A tryptophan in a short span near the beginning of the target chain is the most distinctive residue of this site. The target is a cell entry protein from Actinomycetota, possibly a single domain of it, and the binder is an 89-residue minibinder. All structures and outcomes here are computed predictions, and none has been measured.

Target sequence: MADWNEHIIDEFRANGGTVTTAGFGRSLVLLHHRGARSGDERVTPLVALRPSGDIWLIAASKAGAPNNPAWFHNLVAHPDVTIETPDDGTIEVRAEVLEGEERDAAWARFTSASEGFREYQKKTSRVIPVVALHRQR

Starting binder: MKKYLVRFTIENKTKDADEPVIADLSDESYTPEEAAEAFEEGVEKGKAIITVAFDEEDDADDFVQSFSNFIALQYPNVVVVEVEEIEVN

The predicted pose of the binder on its target:
Amino acid sequence: MADWNEHIIDEFRANGGTVTTAGFGRSLVLLHHRGARSGDERVTPLVALRPSGDIWLIAASKAGAPNNPAWFHNLVAHPDVTIETPDDGTIEVRAEVLEGEERDAAWARFTSASEGFREYQKKTSRVIPVVALHRQR
Amino acid sequence: MKKYLVRFTIENKTKDADEPVIADLSDESYTPEEAAEAFEEGVEKGKAIITVAFDEEDDADDFVQSFSNFIALQYPNVVVVEVEEIEVN
């Protein structure tokens, strides 16, 4: 059985952040996150928006599932993490769960780009979190 | 030995399609590249149903998160209209 996630991660690392499988291109970061209870490290490929040179945005939409994804809870528990990026290599970031007007503005970047994110929000009553990953200086 | 299947249905809102393109990665004859080709064909035709199998539930969850966000951002007129996670014994 092929492991889709392992395939994507391997291609990302082999090709300097470019993933041709399914047309991901250079849209991904690899999030290194640590289990909130277990402490075990995981690597998860995530699509990120990059509104500035020092900030990436990731949305905990999970196709509108009723619960937040595990990586979200892990970032709340352990916000100082590492991401692998196509253009800037491996960097240290600090995760900030956006609130209020900042969250709404960030979410609008996702929904203005895609009907899909609006549809995900319709499927769930949870307020889909948006996390800003701030490059550490 | 347990498996965790994820079956997701995509629709391209700019197309009218009655028949989905079907790809089943739980069948050992499929590769990630072949599933990606079927997904791209489904985007062109308007609808796809794709099934992927995982040994671990967390890997299935990671797939749902990453692939659904990818679809939404890369294909602005394509939505994931249904996701099923199925435990198979």

Each variant makes one or more replacements in the template, the best binder so far, and is compared with it.

Is F70Y better, worse or a tie, given that the binder's Phe70, in helix 2, rests on the target's Ala22, Gly23 and Phe24?

A predicted tie, so the template stands. Tyrosine keeps these loop contacts, and its added hydrogen bond to the Ala22 backbone brings no evident benefit.

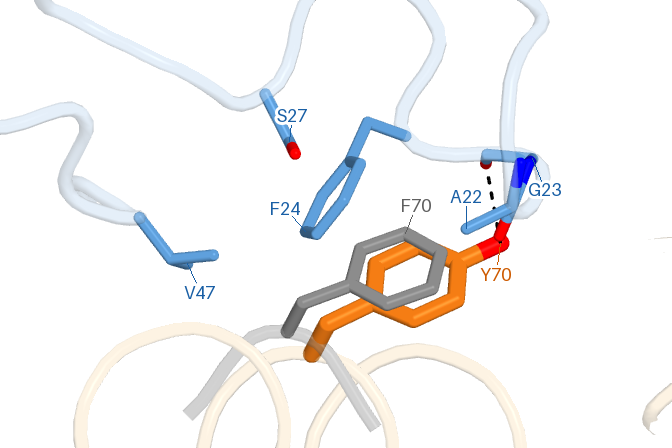
F70Y, with the old side chain gray, the new one orange, and target Ala22, Gly23, Phe24, Ser27 and Val47 blue. Only one of the repeated predictions is pictured each time, with dashes for its possible hydrogen bonds; some don't hold up in repeat predictions, and the text doesn't count them.

The binder's Pro32, in helix 1, touches target Ala2, Trp4 and His7. Should P32A keep, gain or lose binding?

It is expected to gain, and joins the template. Alanine still meets Trp4 and His7, while binder Ser66 gains a hydrogen bond to target Asn5 and other hydrogen bonds lapse. Removing the rigid proline may let the helix settle differently.

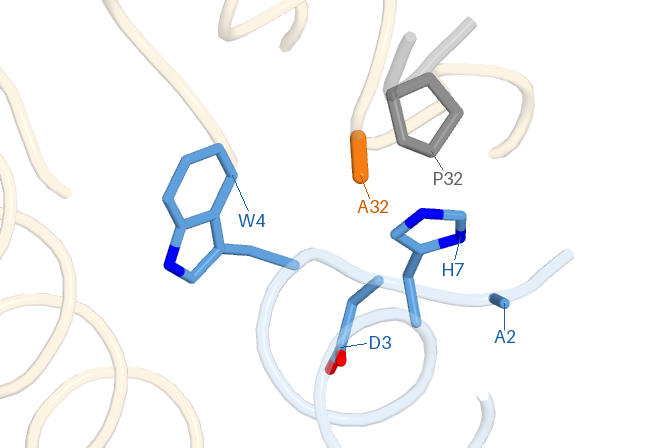
P32A beside target Ala2, Asp3, Trp4 and His7.

Is A36I a good or bad idea, where the binder's Ala36, also in helix 1, only grazes target Trp4?

A good one: predicted affinity rises greatly, and A36I is carried forward. Isoleucine packs against target Trp4 and Ala22, probably filling hydrophobic space that a methyl group cannot. Binder Gln65 also gains hydrogen bonds to target Ser61 and Trp71.

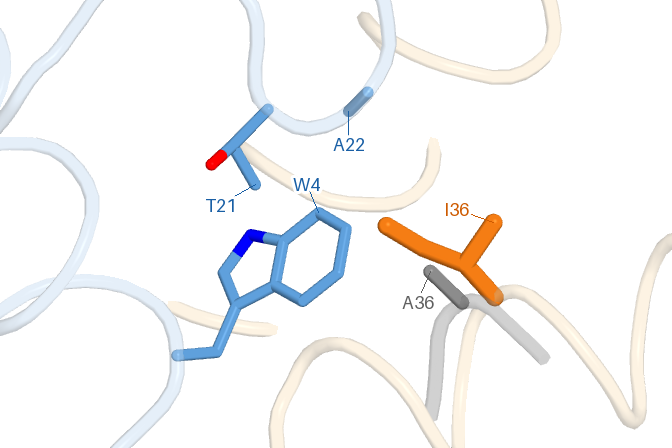
A36I with target Trp4, Thr21 and Ala22.

How does V64G look, with the binder's Val64 in helix 2 leaning on target Lys62?

Unremarkable: modelled binding is about the same, and valine stays. Glycine hardly reaches Lys62, but binder Gln65 now lies against it, which may compensate.

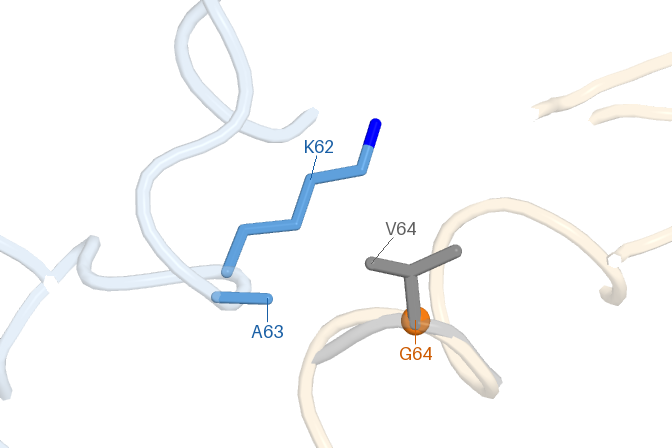
V64G near target Lys62 and Ala63.

In helix 2, binder Asp61 forms a salt bridge with target Lys62 and a hydrogen bond to the target's Ala70 backbone, while binder Ser66 hydrogen-bonds to target Trp4 and Asn5. Does D61Q with S66L rank better, worse or level?

Worse in the prediction, so neither is kept. Gln61 holds Lys62 without the charge pairing, and Leu66 trades serine's hydrogen bonds for contact with target Phe24, Pro45 and Leu46. Either polar loss could be responsible.

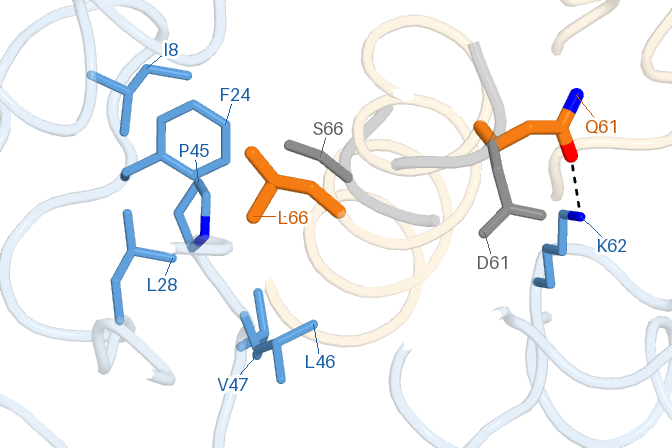
S66L and D61Q among target residues including Phe24, Pro45, Leu46 and Lys62.

Would binding be kept, gained or lost with E82D, given that the binder's Glu82, on strand 5, merely brushes target Lys123?

It is predicted to be kept, and the template is unchanged. Aspartate carries the same charge and makes equally marginal contact.

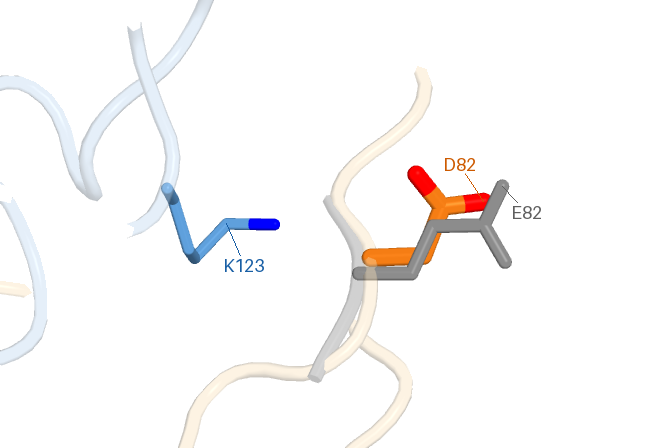
E82D beside target Lys123.

Binder Asp62, in helix 2, pairs with target Arg42 and hydrogen-bonds to target Thr44 and, through its backbone, Asn5. Binder Phe70 now touches target Trp4, Ala22 and Phe24. Is D62Q with F70A a good or bad idea?

A bad one; computed binding drops, and both are set aside. Gln62 touches Asn5 and Thr44 without the salt bridge or hydrogen bonds, and Ala70 reaches only Phe24. This variant alone cannot apportion the loss.

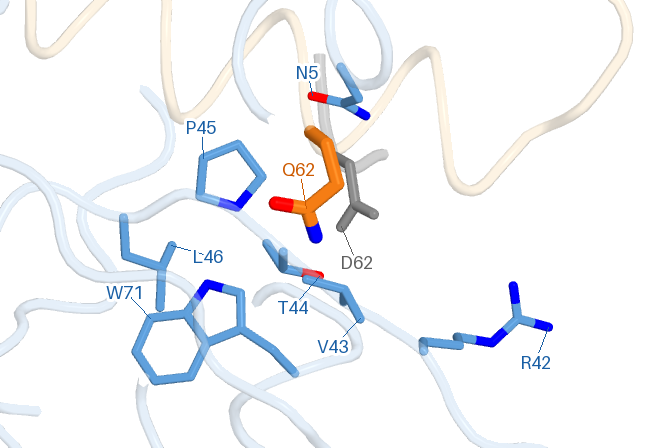
D62Q with target residues including Asn5, Arg42 and Thr44.

How does F70A look alone, removing the ring that meets target Trp4, Ala22 and Phe24?

Poor: predicted binding deteriorates, so phenylalanine stays. Alanine again retains only Phe24, suggesting that the lost packing matters. Since F70A is enough to cause a loss, the effect of D62Q remains unresolved.

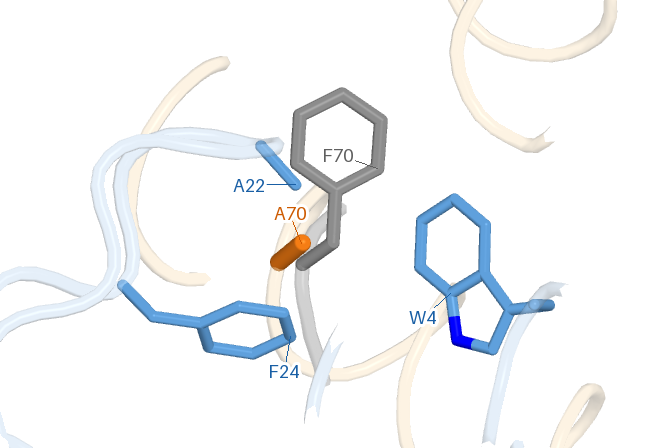
F70A facing target Trp4, Ala22 and Phe24.

Better, worse or a tie: where does S66T fall, replacing the binder serine that hydrogen-bonds to target Trp4 and Asn5?

A computed tie, leaving serine in place. Threonine preserves both bonds and adds contact with target Asn5 and Pro45. The shared hydroxyl probably makes the two interchangeable.

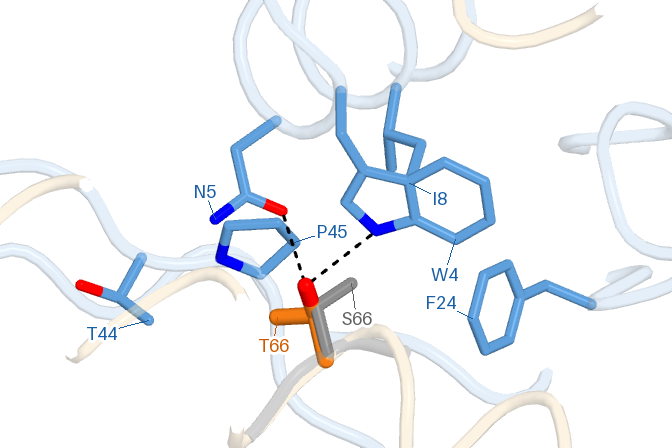
S66T amid target residues including Trp4, Asn5 and Pro45.

Binder Asp59, in helix 2, forms a salt bridge with target Arg42 but sits near the like-charged target Asp3. Binder Val80, on strand 5, rests on target Tyr120, and its backbone hydrogen-bonds to target Lys123. Should D59W with V80Y keep, gain or lose binding?

It is expected to lose a great deal, and is dropped. Trp59 lies against Arg42 with no salt bridge, while Tyr80 leaves Tyr120 and scarcely meets Lys123. Either disruption, or both, may outweigh any relief of charge repulsion.

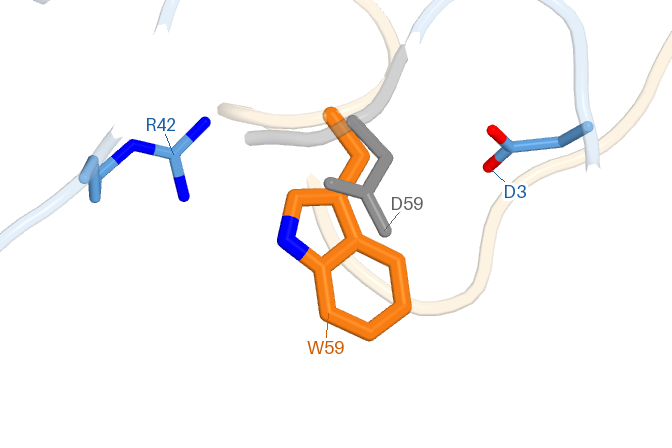
D59W near target Asp3 and Arg42.

The binder's Phe67, in helix 2, presses against target Trp4. Is F67L a good or bad idea?

A bad one, with predicted binding falling sharply, so Phe67 remains. Leucine loses Trp4 and only skims target Tyr120, and binder Phe70 loses Trp4 too. The large flat ring seems to seat the tryptophan in a way leucine cannot.

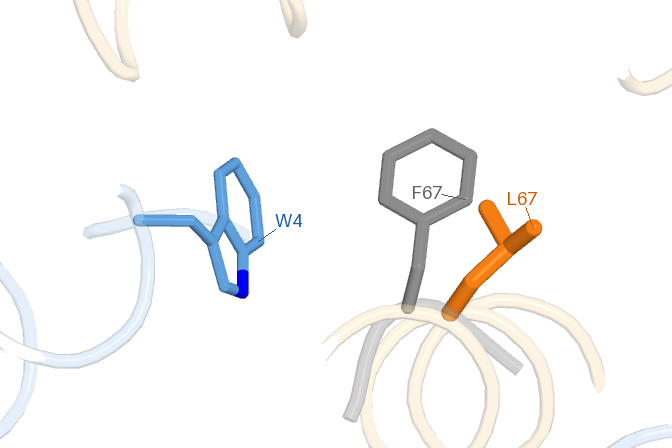
F67L beside target Trp4.

How does A35I with I50L look, when neither binder Ala35 in helix 1 nor Ile50 on strand 4 touches the target consistently?

Promising: modelled binding improves, and both enter the template. Ile35 contacts target Ala2 and Trp4, and binder Glu28 and Tyr30 gain backbone hydrogen bonds with target Met1. Leu50 has no lasting target contact, which makes Ile35 the likelier contributor, though neither is tested alone.

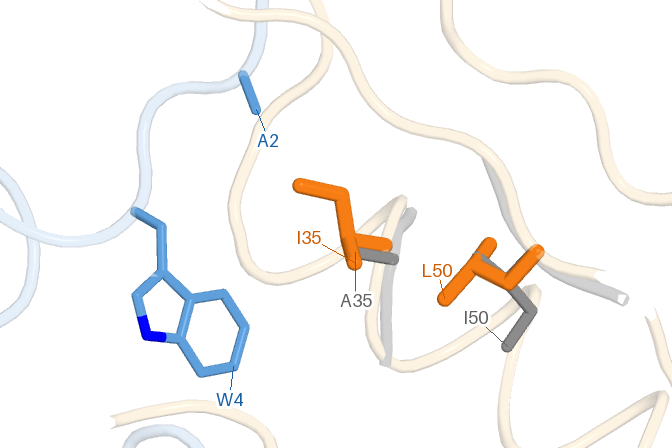
A35I and I50L with target Ala2 and Trp4.

On strand 4, binder Val52 just reaches target Ala2, and binder Ala53 pairs with it backbone to backbone. Is V52L with A53Y better, worse or a tie?

Worse, as computed, and the template stands. Neither new residue holds a target contact, and binder Lys3, Glu28 and Tyr30 let go of target Met1. The added bulk may displace the target's N-terminus.

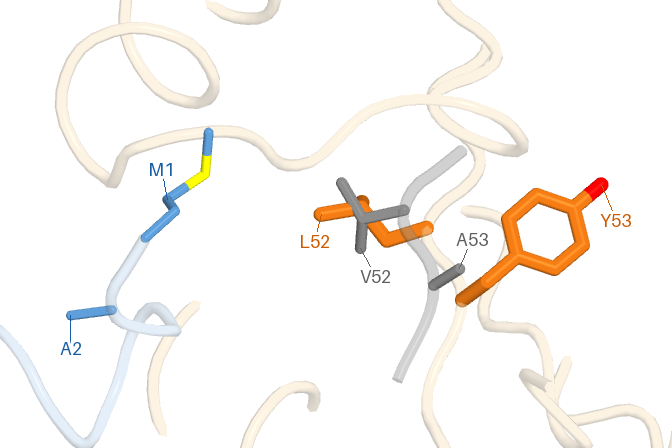
A53Y and V52L near target Met1 and Ala2.

Would K3Q keep, gain or lose binding, given that binder Lys3, on strand 1, lies against target Met1?

It is expected to keep it, and lysine stays. Glutamine makes the same contact, which apparently needs no positive charge.

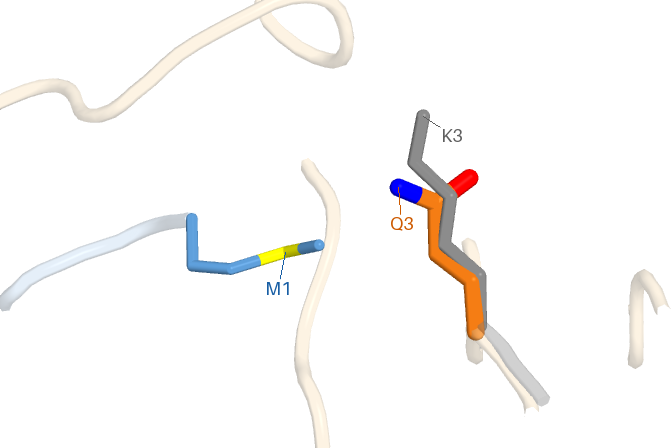
K3Q beside target Met1.

Is F70I a good or bad idea, with the template's Phe70 resting on target Ala22 and Phe24?

A bad one; predicted affinity drops, and it is not adopted. Isoleucine touches the same residues, so its partners alone do not explain the loss. With tyrosine tolerated and alanine also worse, this loop seems to prefer an aromatic face.

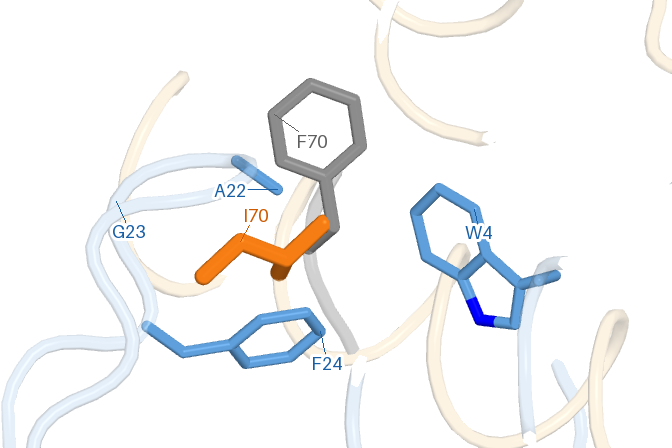
F70I with target Trp4, Ala22, Gly23 and Phe24.

How does Y30F look, where binder Tyr30, on strand 3, forms backbone hydrogen bonds with target Met1 and Asp3?

Unremarkable, with predicted binding steady and tyrosine retained. Phenylalanine keeps both bonds, which do not involve the missing hydroxyl.

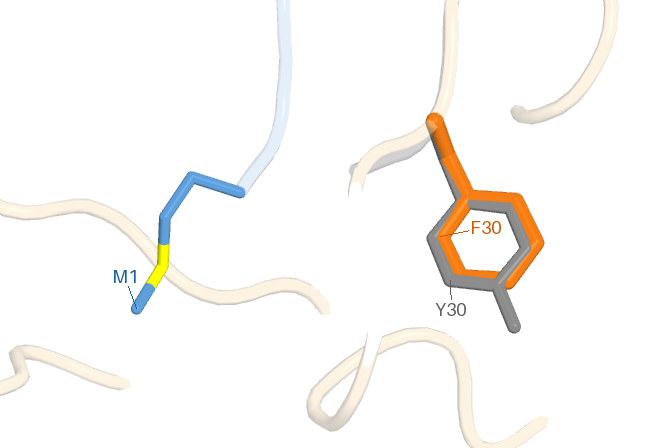
Y30F beside target Met1.

The best design overall carries P32A, A35I, A36I and I50L. It is predicted to bind far better than the start, with a confidently modelled interface.

Its sequence: MKKYLVRFTIENKTKDADEPVIADLSDESYTAEEIIEAFEEGVEKGKAILTVAFDEEDDADDFVQSFSNFIALQYPNVVVVEVEEIEVN

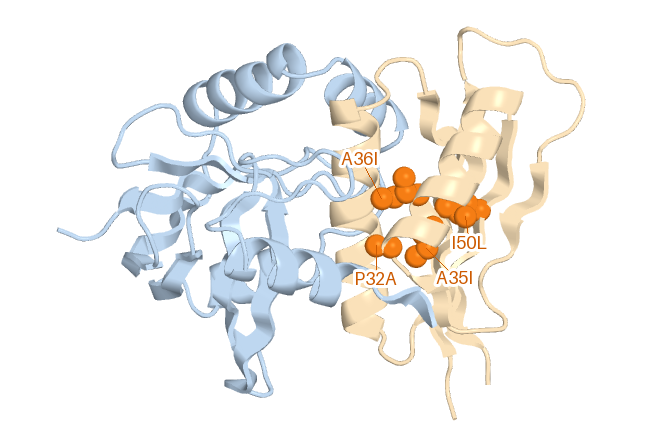
The whole final complex, with the target pale blue, the binder pale orange and side chains that differ from the start as orange spheres.

The predictions favor a binder that surrounds target Trp4 with hydrophobic side chains: isoleucine at binder position 36, phenylalanine at 67 and probably isoleucine at 35, with alanine preferred to proline at 32. They also favor an aromatic ring at binder position 70 against target Ala22 and Phe24, and backbone pairing with target Met1 through Asp3. Binder positions 3, 30, 64 and 82 tolerate the replacements tried.

On less certain evidence from paired replacements, they favor keeping binder aspartates at 59, 61 and 62 opposite target Arg42 and Lys62, a small hydroxyl side chain at binder position 66, and binder Val80 against target Tyr120. The changes to avoid, by these predictions, are removing the binder's ring at 67 or 70 and, more tentatively, giving up those salt bridges or crowding the target's N-terminus from binder positions 52 and 53.